The target is dihydrofolate reductase from Mucorales, the enzyme that reduces dihydrofolate to tetrahydrofolate. The site is a surface of helices, strands and loops where hydrophobic side chains lie among acidic residues and accessible backbone groups.

Target sequence: MTVGQHEVIAIAAALGDTYGIGYQQDLPWSIPGDWEWFQRITTKPYTSDTTLERYSFEKDSDWHNIVIMGRLSWESIPMQQRPHHNRYNIVVSSQASYNVHAVEKWEHATLVNSIQDALALATQLKKNHGRIFILGGEQIYRQMIGQDTPHCTHILLTHIQHTPSPSPPTPARLQLGSKYDETADDTLCNNNNSNKIECDTFFPSIDPAHFRTASHQELQLFVQESVPSGLQIHDPFQYEFRLYVRRE

Starting design, a minibinder of 69 residues: SREREMHLRVVAIHLRMANANSGGIREQYARQALSIVRRQDISVDEELDFMRAKGEAQSVIDFFLRITQ

In silico complex, binder last:
């Protein structure tokens, strides 16, 4: 079984220069625009023509696309949102003692022992024009992207920046002397690690020898819908949707 | 239906994965296939007819026959 002719798409949101993706099995942010993007992109139908028919299929179809995730990512989904609705869910765990019933009690979810078996199942099960999305976590992304020959053909990555509120700037008129004396002793206003968002899992480096950054137009064509260009704002976060394409 | 065909395909793929493995992994995939068959009320004949119609390898078909009573 080969996966060389199938699109395999990693989708993630990553914070800052370290590409943080989680903390203690949870997201360290809440960005509704990214959640809505994730839900829409992984759920909607795709066509060779356009994206216009996805609204009709969302009402009537059980699923169009397949999502693959590791056990910890599966367990992080709140019970009432599990499995990811209107998608076929494949959960990867190499632990022999992991409870199959914890996954397969749902009709659109199954457990496999390895990412290779997940890809084999996904490529054999996918529908026409259906897509295969890799949802992580960190170990799954590393296996799919961080190798000399990446298995993922595409990466949809939301680049998140966090800008905590700075101390209020000193207006120029406050340079009359007294305010600067107080500011000179204001070591408590120095930024420290309390304003940084901690992460304990990270998206792998995207090696430019293996992936190129796509243009905004190419991103829109790939996801078959309009995508907001440039930075989007959800205080204290800014974010931008980007596509990376595996080099031939 | 499309939903029933999906279950038949998932069963066949698990049997293929079981047949390509040994030991505990083989046993796990076989149990998963049989669990789906039971939960979806799929008869042995129904799955056999599906696998034969799709040109499934005889070794996979023989494996399924051996693990069903």
């Amino acid at each position: 079984m080969t996966v060389g002719q199938h699109e395999v798409i990693a989708i993630a949101a990553a914070l800052g220069d370290t590409y943080g993706i989680g903390y203690q099995q949870d997201l360290p942010w809440s960005i509704p625009g990214d959640w809505e993007w994730f839900q829409r992109i992984t759920t909607k139908p795709y066509t060779s023509d356009t994206t216009l028919e996805r609204y009709s299929f969302e009402k009537d179809s059980d699923w169009h696309n397949i999502v693959i995730m590791g056990r910890l990512s599966w367990e992080s989904i709140p019970m009432q949102q599990r499995p990811h609705h209107n998608r076929y869910n494949i959960v990867v765990s190499s632990q022999a003692s992991y409870n199959v019933h914890a996954v397969e009690k749902w009709e659109h979810a199954t457990l496999v022992n390895s990412i290779q078996d997940a890809l084999a199942l996904a490529t054999q099960l996918k529908k026409n024009h259906g897509r295969i999305f890799i949802l992580g976590g960190e170990q799954i992304y590393r296996q799919m992207i961080g190798q000399d020959t990446p298995h993922c053909t595409h990466i949809l990555l939301t680049h998140i920046q966090h800008t905590p509120s700075p101390s209020p700037p000193t207006p120029a008129r406050l340079q009359l002397g007294s305010k600067y004396d107080e500011t000179a002793d204001d070591t408590l206003c120095n930024n420290n690690n309390s304003n940084k968002i901690e992460c304990d899992t990270f998206f792998p480096s995207i090696d430019p020898a293996h992936f190129r950054t796509a243009s905004h137009q190419e991103l829109q064509l790939f996801v078959q819908e309009s995508v907001p260009s440039g930075l989007q704002i959800h205080d204290p976060f800014q974010y931008e949707f980007r596509l990376y394409v595996r080099r031939e | 239906s499309r939903e029933r065909e999906m279950h038949l395909r998932v069963v066949a793929i698990h049997l293929r994965m079981a047949n390509a493995n040994s030991g505990g992994i083989r046993e796990q995939y076989a149990r998963q296939a049989l669990s789906i068959v039971r939960r979806q009320d799929i008869s042995v004949d129904e799955e056999l007819d599906f696998m034969r119609a799709k040109g499934e390898a005889q070794s996979v078909i023989d494996f399924f026959l051996r693990i069903t009573q």

The binder initially meets the site with two helices. Helix 1 runs from target W63 and Y88 past L125 and L121 to D117, while helix 2 lies against target V100, E104 and L111 to N113. Nothing here is measured experimentally; all structures and outcomes are computational predictions. Each trial edits the best binder so far, called the incumbent.

Trial 1 is R16S/Y29T. R16, in helix 1, hydrogen-bonds to target Q124; Y29, in helix 2, rests against target V112, N113 and D117, bonding to D117 and the N113 backbone. With R16S/Y29T, the binder is predicted to bind far less avidly. No reliable placement emerges. The shorter side chains probably cannot reach these partners, though the two effects cannot be separated.

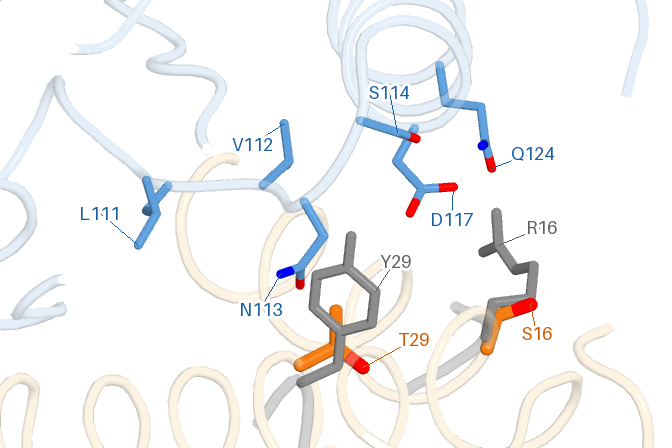
R16S/Y29T laid onto the incumbent's pose, with old side chains gray, new ones orange and target residues, including N113, D117 and Q124, blue. Only one of the repeated predictions is pictured each time, with dashes for its possible hydrogen bonds; a bond that most other predictions lack is treated as absent in the text.

Trial 2 is R9V/R39K. R9, in helix 1, lies against target L125 and hydrogen-bonds to the Q124 backbone; R39, in helix 2, bonds to the backbone of target E104. Introducing R9V/R39K greatly decreases predicted affinity. The binder's position becomes uncertain. Valine may be too short to cover L125, or lysine may not reproduce arginine's bonding geometry.

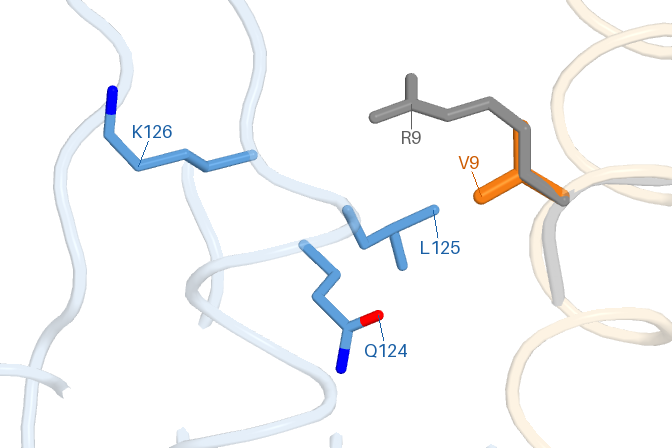
R9V laid onto the incumbent's pose, near target Q124, L125 and K126.

For trial 3, consider Q40V, at a helix 2 residue that only grazes target E107. Relative to the incumbent, predicted affinity is lowered, and the complex is not modelled with confidence. So marginal a contact does not explain the result, although β-branched valine generally suits helices less well than glutamine.

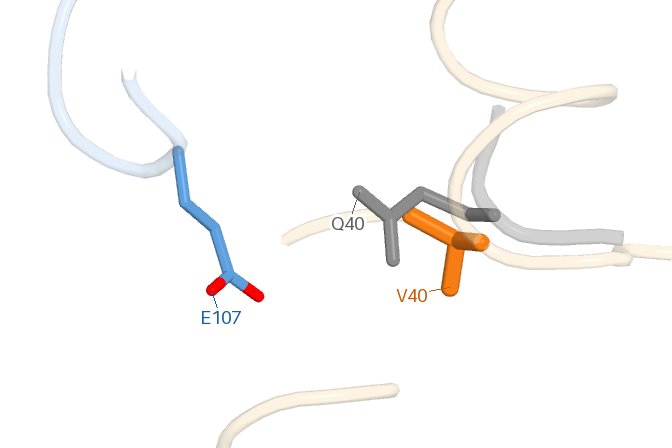
Q40V beside target E107.

Trial 4 is E3Y/M6R, in helix 1. E3 hydrogen-bonds to target H108 near the like charges of D62 and E107, while M6 nestles against target W63, Y88 and H108. By the model's reckoning, this variant is a much weaker binder than the incumbent. It has no dependable pose. Placing a charge in the aromatic patch may outweigh any relief of repulsion, but neither edit is tested alone.

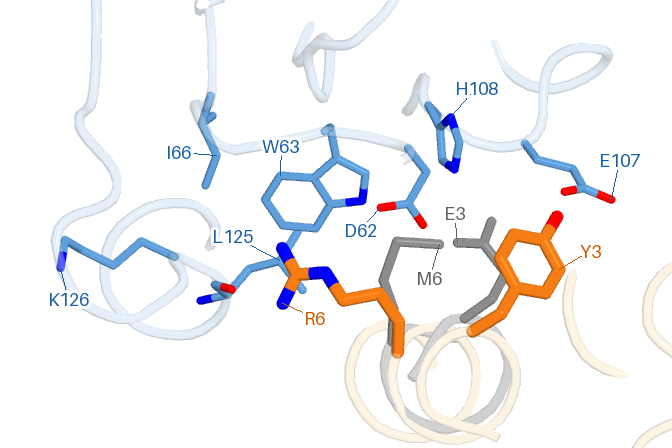
E3Y/M6R laid onto the incumbent's pose, near target D62, W63, E107 and H108.

Trial 5, R9E/Y29W, replaces the arginine at target Q124 and L125 and the tyrosine at target V112, N113 and D117. Under this variant, interaction is expected to be strongly disfavoured. No clear binding mode is found. Glutamate cannot donate arginine's hydrogen bond, and tryptophan is bulkier than tyrosine and lacks its hydroxyl; either could matter.

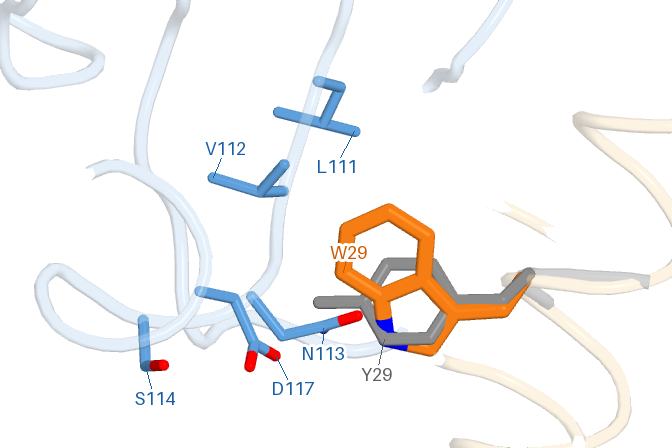
Y29W laid onto the incumbent's pose, near target V112, N113 and D117.

Trial 6, R9H, changes only the arginine that meets target L125 and the Q124 backbone. Following R9H, the complex is predicted to be much less stable. Its geometry is unresolved. A compact, polar ring plausibly covers L125 less well than the aliphatic stem of arginine.

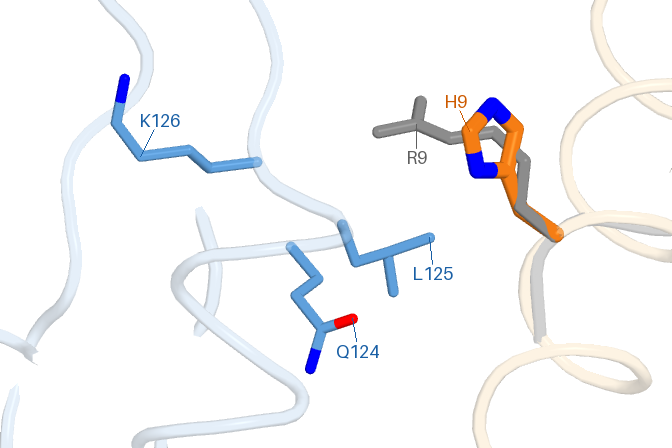
R9H laid onto the incumbent's pose, near target Q124 and L125.

Trial 7 is H14W, at a helix 1 histidine that both touches and hydrogen-bonds to target T110. With H14W, the binder is expected to bind far less avidly. It cannot be placed reliably, perhaps because the indole is too large for this space and cannot preserve the bond.

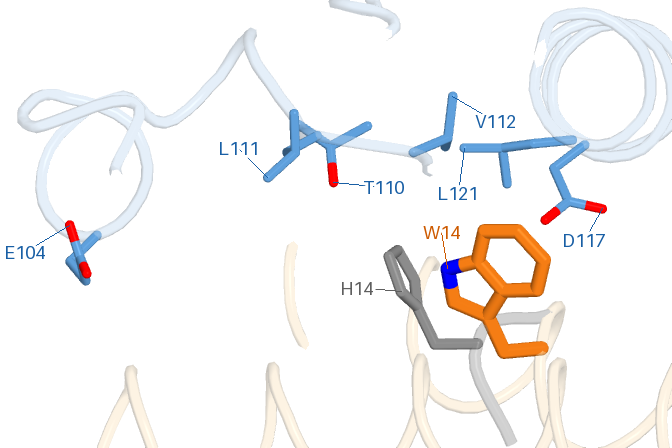
H14W among target T110, L111, V112 and L121.

Trial 8 is I25N, at a helix 2 isoleucine resting on target N113. Introducing I25N increases predicted affinity, and the variant becomes the incumbent. N25 still rests on N113, and binder H7 gains a hydrogen bond to target E107. An amide may suit this polar neighbour, but the local contacts do not explain the gain.

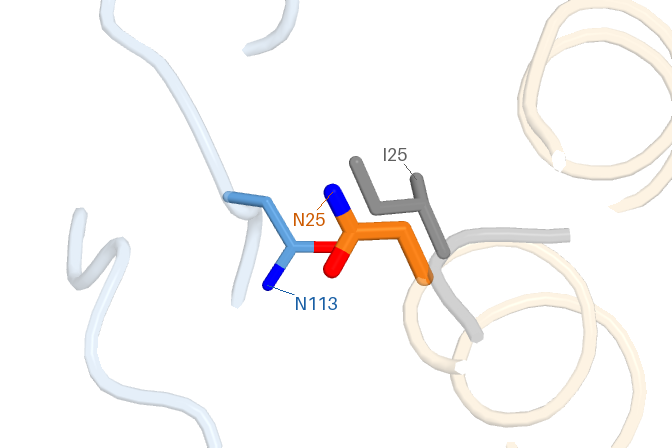
I25N beside target N113.

For trial 9, consider Y29Q. The tyrosine lies across target V112, N113 and D117, hydrogen-bonding to N113 and D117. Relative to the incumbent, predicted affinity is lowered. Q29 keeps N113 and bonds to the target L111 backbone, but loses V112 and D117. Binder Q28 gains backbone bonds to target Q95 and A96, while binder Q32 loses its bonds to target E104 and L111. The rearranged polar network apparently cannot replace the ring and its hydroxyl.

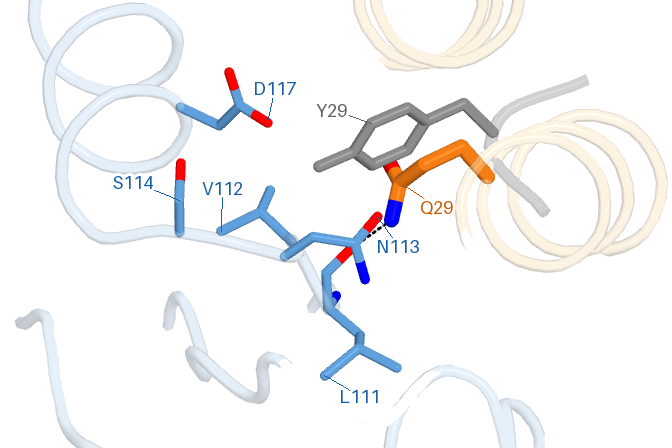
Y29Q among target L111, V112, N113 and D117.

Trial 10 is I13F, at a helix 1 isoleucine touching target L121 and Q124. By the model's reckoning, I13F is a stronger binder than the incumbent, and it is carried forward. F13 spreads over target D117, A120 and L121. Its broader nonpolar face probably compensates for binder M17 drawing away from D117 and binder Y29 losing a hydrogen bond to target N113.

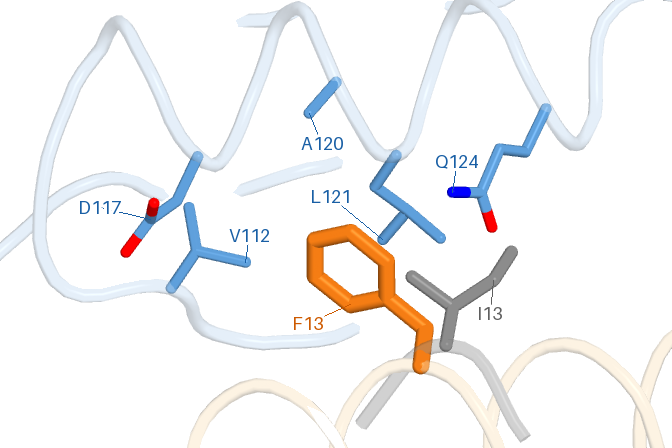
I13F among target D117, A120, L121 and Q124.

Trial 11 is V10G/R31N. V10, in helix 1, sits against target L125; R31, in helix 2, only brushes target V100 and E104. Under this variant, interaction is predicted to be strongly disfavoured. No trustworthy arrangement results. Glycine removes a nonpolar contact and tends to loosen helices, a plausible cause, though R31N may contribute.

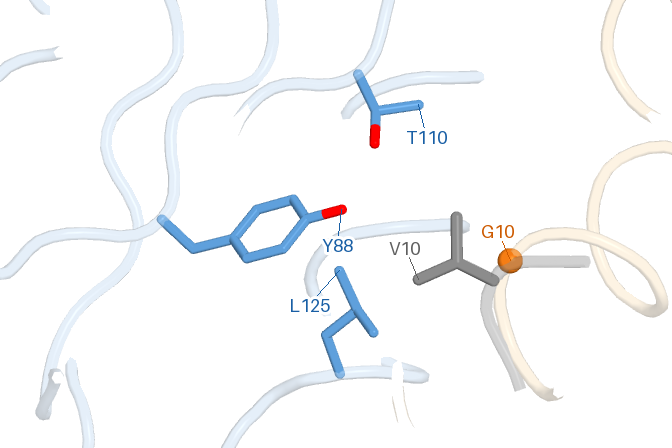
V10G near target Y88, T110 and L125.

Trial 12, F13V/N25I, replaces the ring on target D117, A120 and L121 and the asparagine on target N113. Following these edits, the modelled complex is less stable. V13 touches L121 and Q124, much as the original isoleucine does; I25 keeps N113, and binder M17 returns to D117. Reduced coverage of the target helix may be responsible, but the reversal at position 25 could also count.

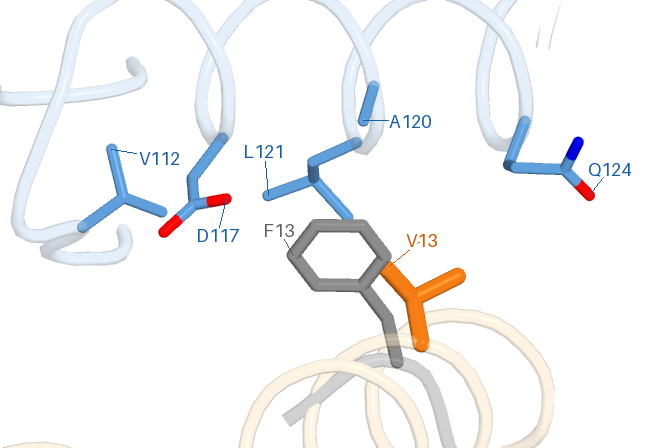
F13V among target D117, A120, L121 and Q124.

Trial 13 is M17Q/N25I. M17, in helix 1, is only marginally in contact with target D117, and N25 leans on target N113. With M17Q/N25I, the binder is predicted to bind far less avidly. Its placement is uncertain, and these modest contacts do not account for so large a loss.

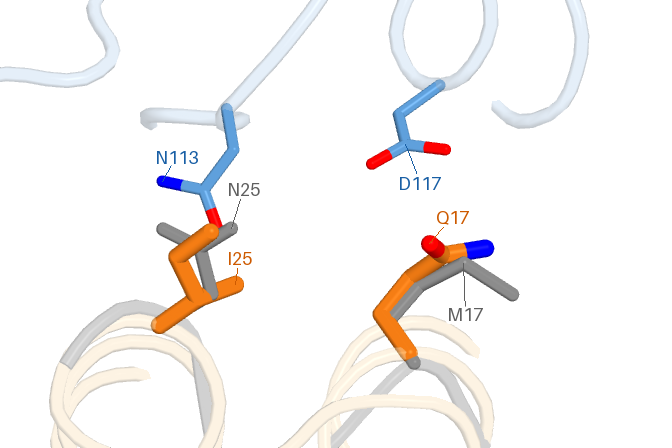
M17Q/N25I laid onto the incumbent's pose, near target N113 and D117.

Trial 14 is F13D/H14F. F13 covers target D117, A120 and L121, while H14 hydrogen-bonds to target T110 and the L111 backbone. Introducing F13D/H14F sharply decreases predicted affinity. No convincing pose remains. Aspartate would bring a like charge toward D117, and phenylalanine cannot make histidine's hydrogen bonds, so both edits may be costly.

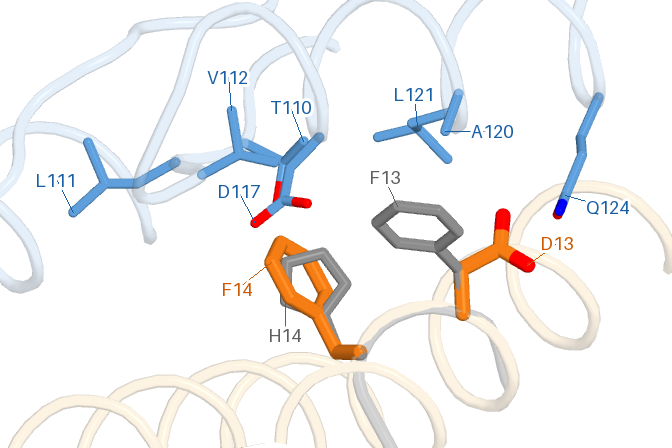
F13D/H14F laid onto the incumbent's pose, near target T110, L111, D117 and L121.

For trial 15, consider R9I/R31L. R9 meets target L125 and the Q124 backbone, and R31 skims target V100 and E104. Relative to the incumbent, predicted affinity is raised, and both edits are kept. I9 retains L125 without the backbone bond, L31 has no persistent target contact, and binder R39 gains a salt bridge to E104. Isoleucine may supply the aliphatic surface that position 9 needs, and removing R31 may free E104 for R39; neither effect is isolated.

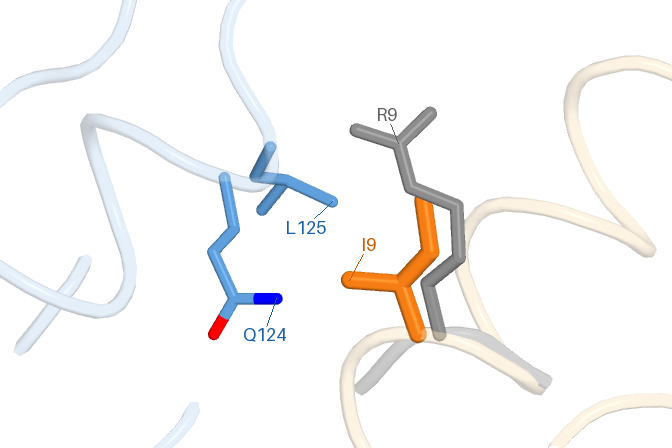
R9I beside target Q124 and L125.

Trial 16 is N25I/V37I, in helix 2. N25 touches target N113, whereas V37 has no lasting target contact. By the model's reckoning, this variant is a stronger binder than the incumbent, which it replaces. I25 touches target A96 as well as N113, and binder Q28 shifts from target L111 and N113 toward A96. I37 still makes no steady contact. Since asparagine is preferred in trial 8, the gain may reflect V37I or the changed background.

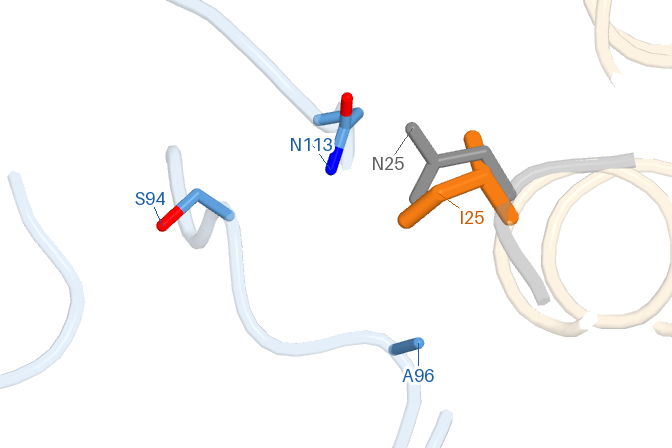
N25I near target S94, A96 and N113.

The best design overall carries R9I/I13F/R31L/V37I, with position 25 restored to isoleucine. It is predicted to bind far better than the start, and its interface is modelled with confidence.

Final sequence: SREREMHLIVVAFHLRMANANSGGIREQYALQALSIIRRQDISVDEELDFMRAKGEAQSVIDFFLRITQ

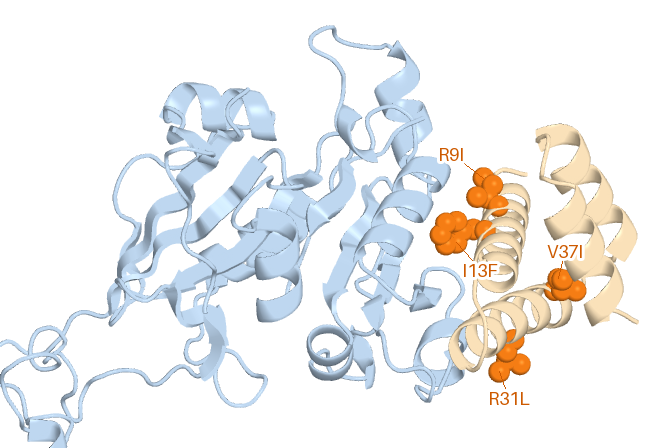
The final complex, with the target pale blue, the binder pale orange and the side chains of R9I/I13F/R31L/V37I as orange spheres.

Against this target, the predictions favour a nonpolar face on binder helix 1: methionine at 6 against target W63, Y88 and H108, aliphatic side chains at 9 and 10 against L125, and phenylalanine at 13 over D117, A120 and L121. Beside this face, binder H14 and R16 hydrogen-bond to target T110 and Q124. On helix 2, they favour tyrosine at 29 for target V112, N113 and D117. The best design also keeps glutamines at 28 and 32 to engage the target backbone, and arginine at 39 to pair with target E104. Position 25 accepts asparagine or isoleucine, depending on context.

Single edits argue against histidine at binder position 9, tryptophan at 14, glutamine at 29 and valine at 40. Paired edits suggest, less certainly, avoiding charge at 6 or 13, valine or glutamate at 9, smaller residues at 10 or 13, glutamine at 17, and other replacements for H14 or Y29.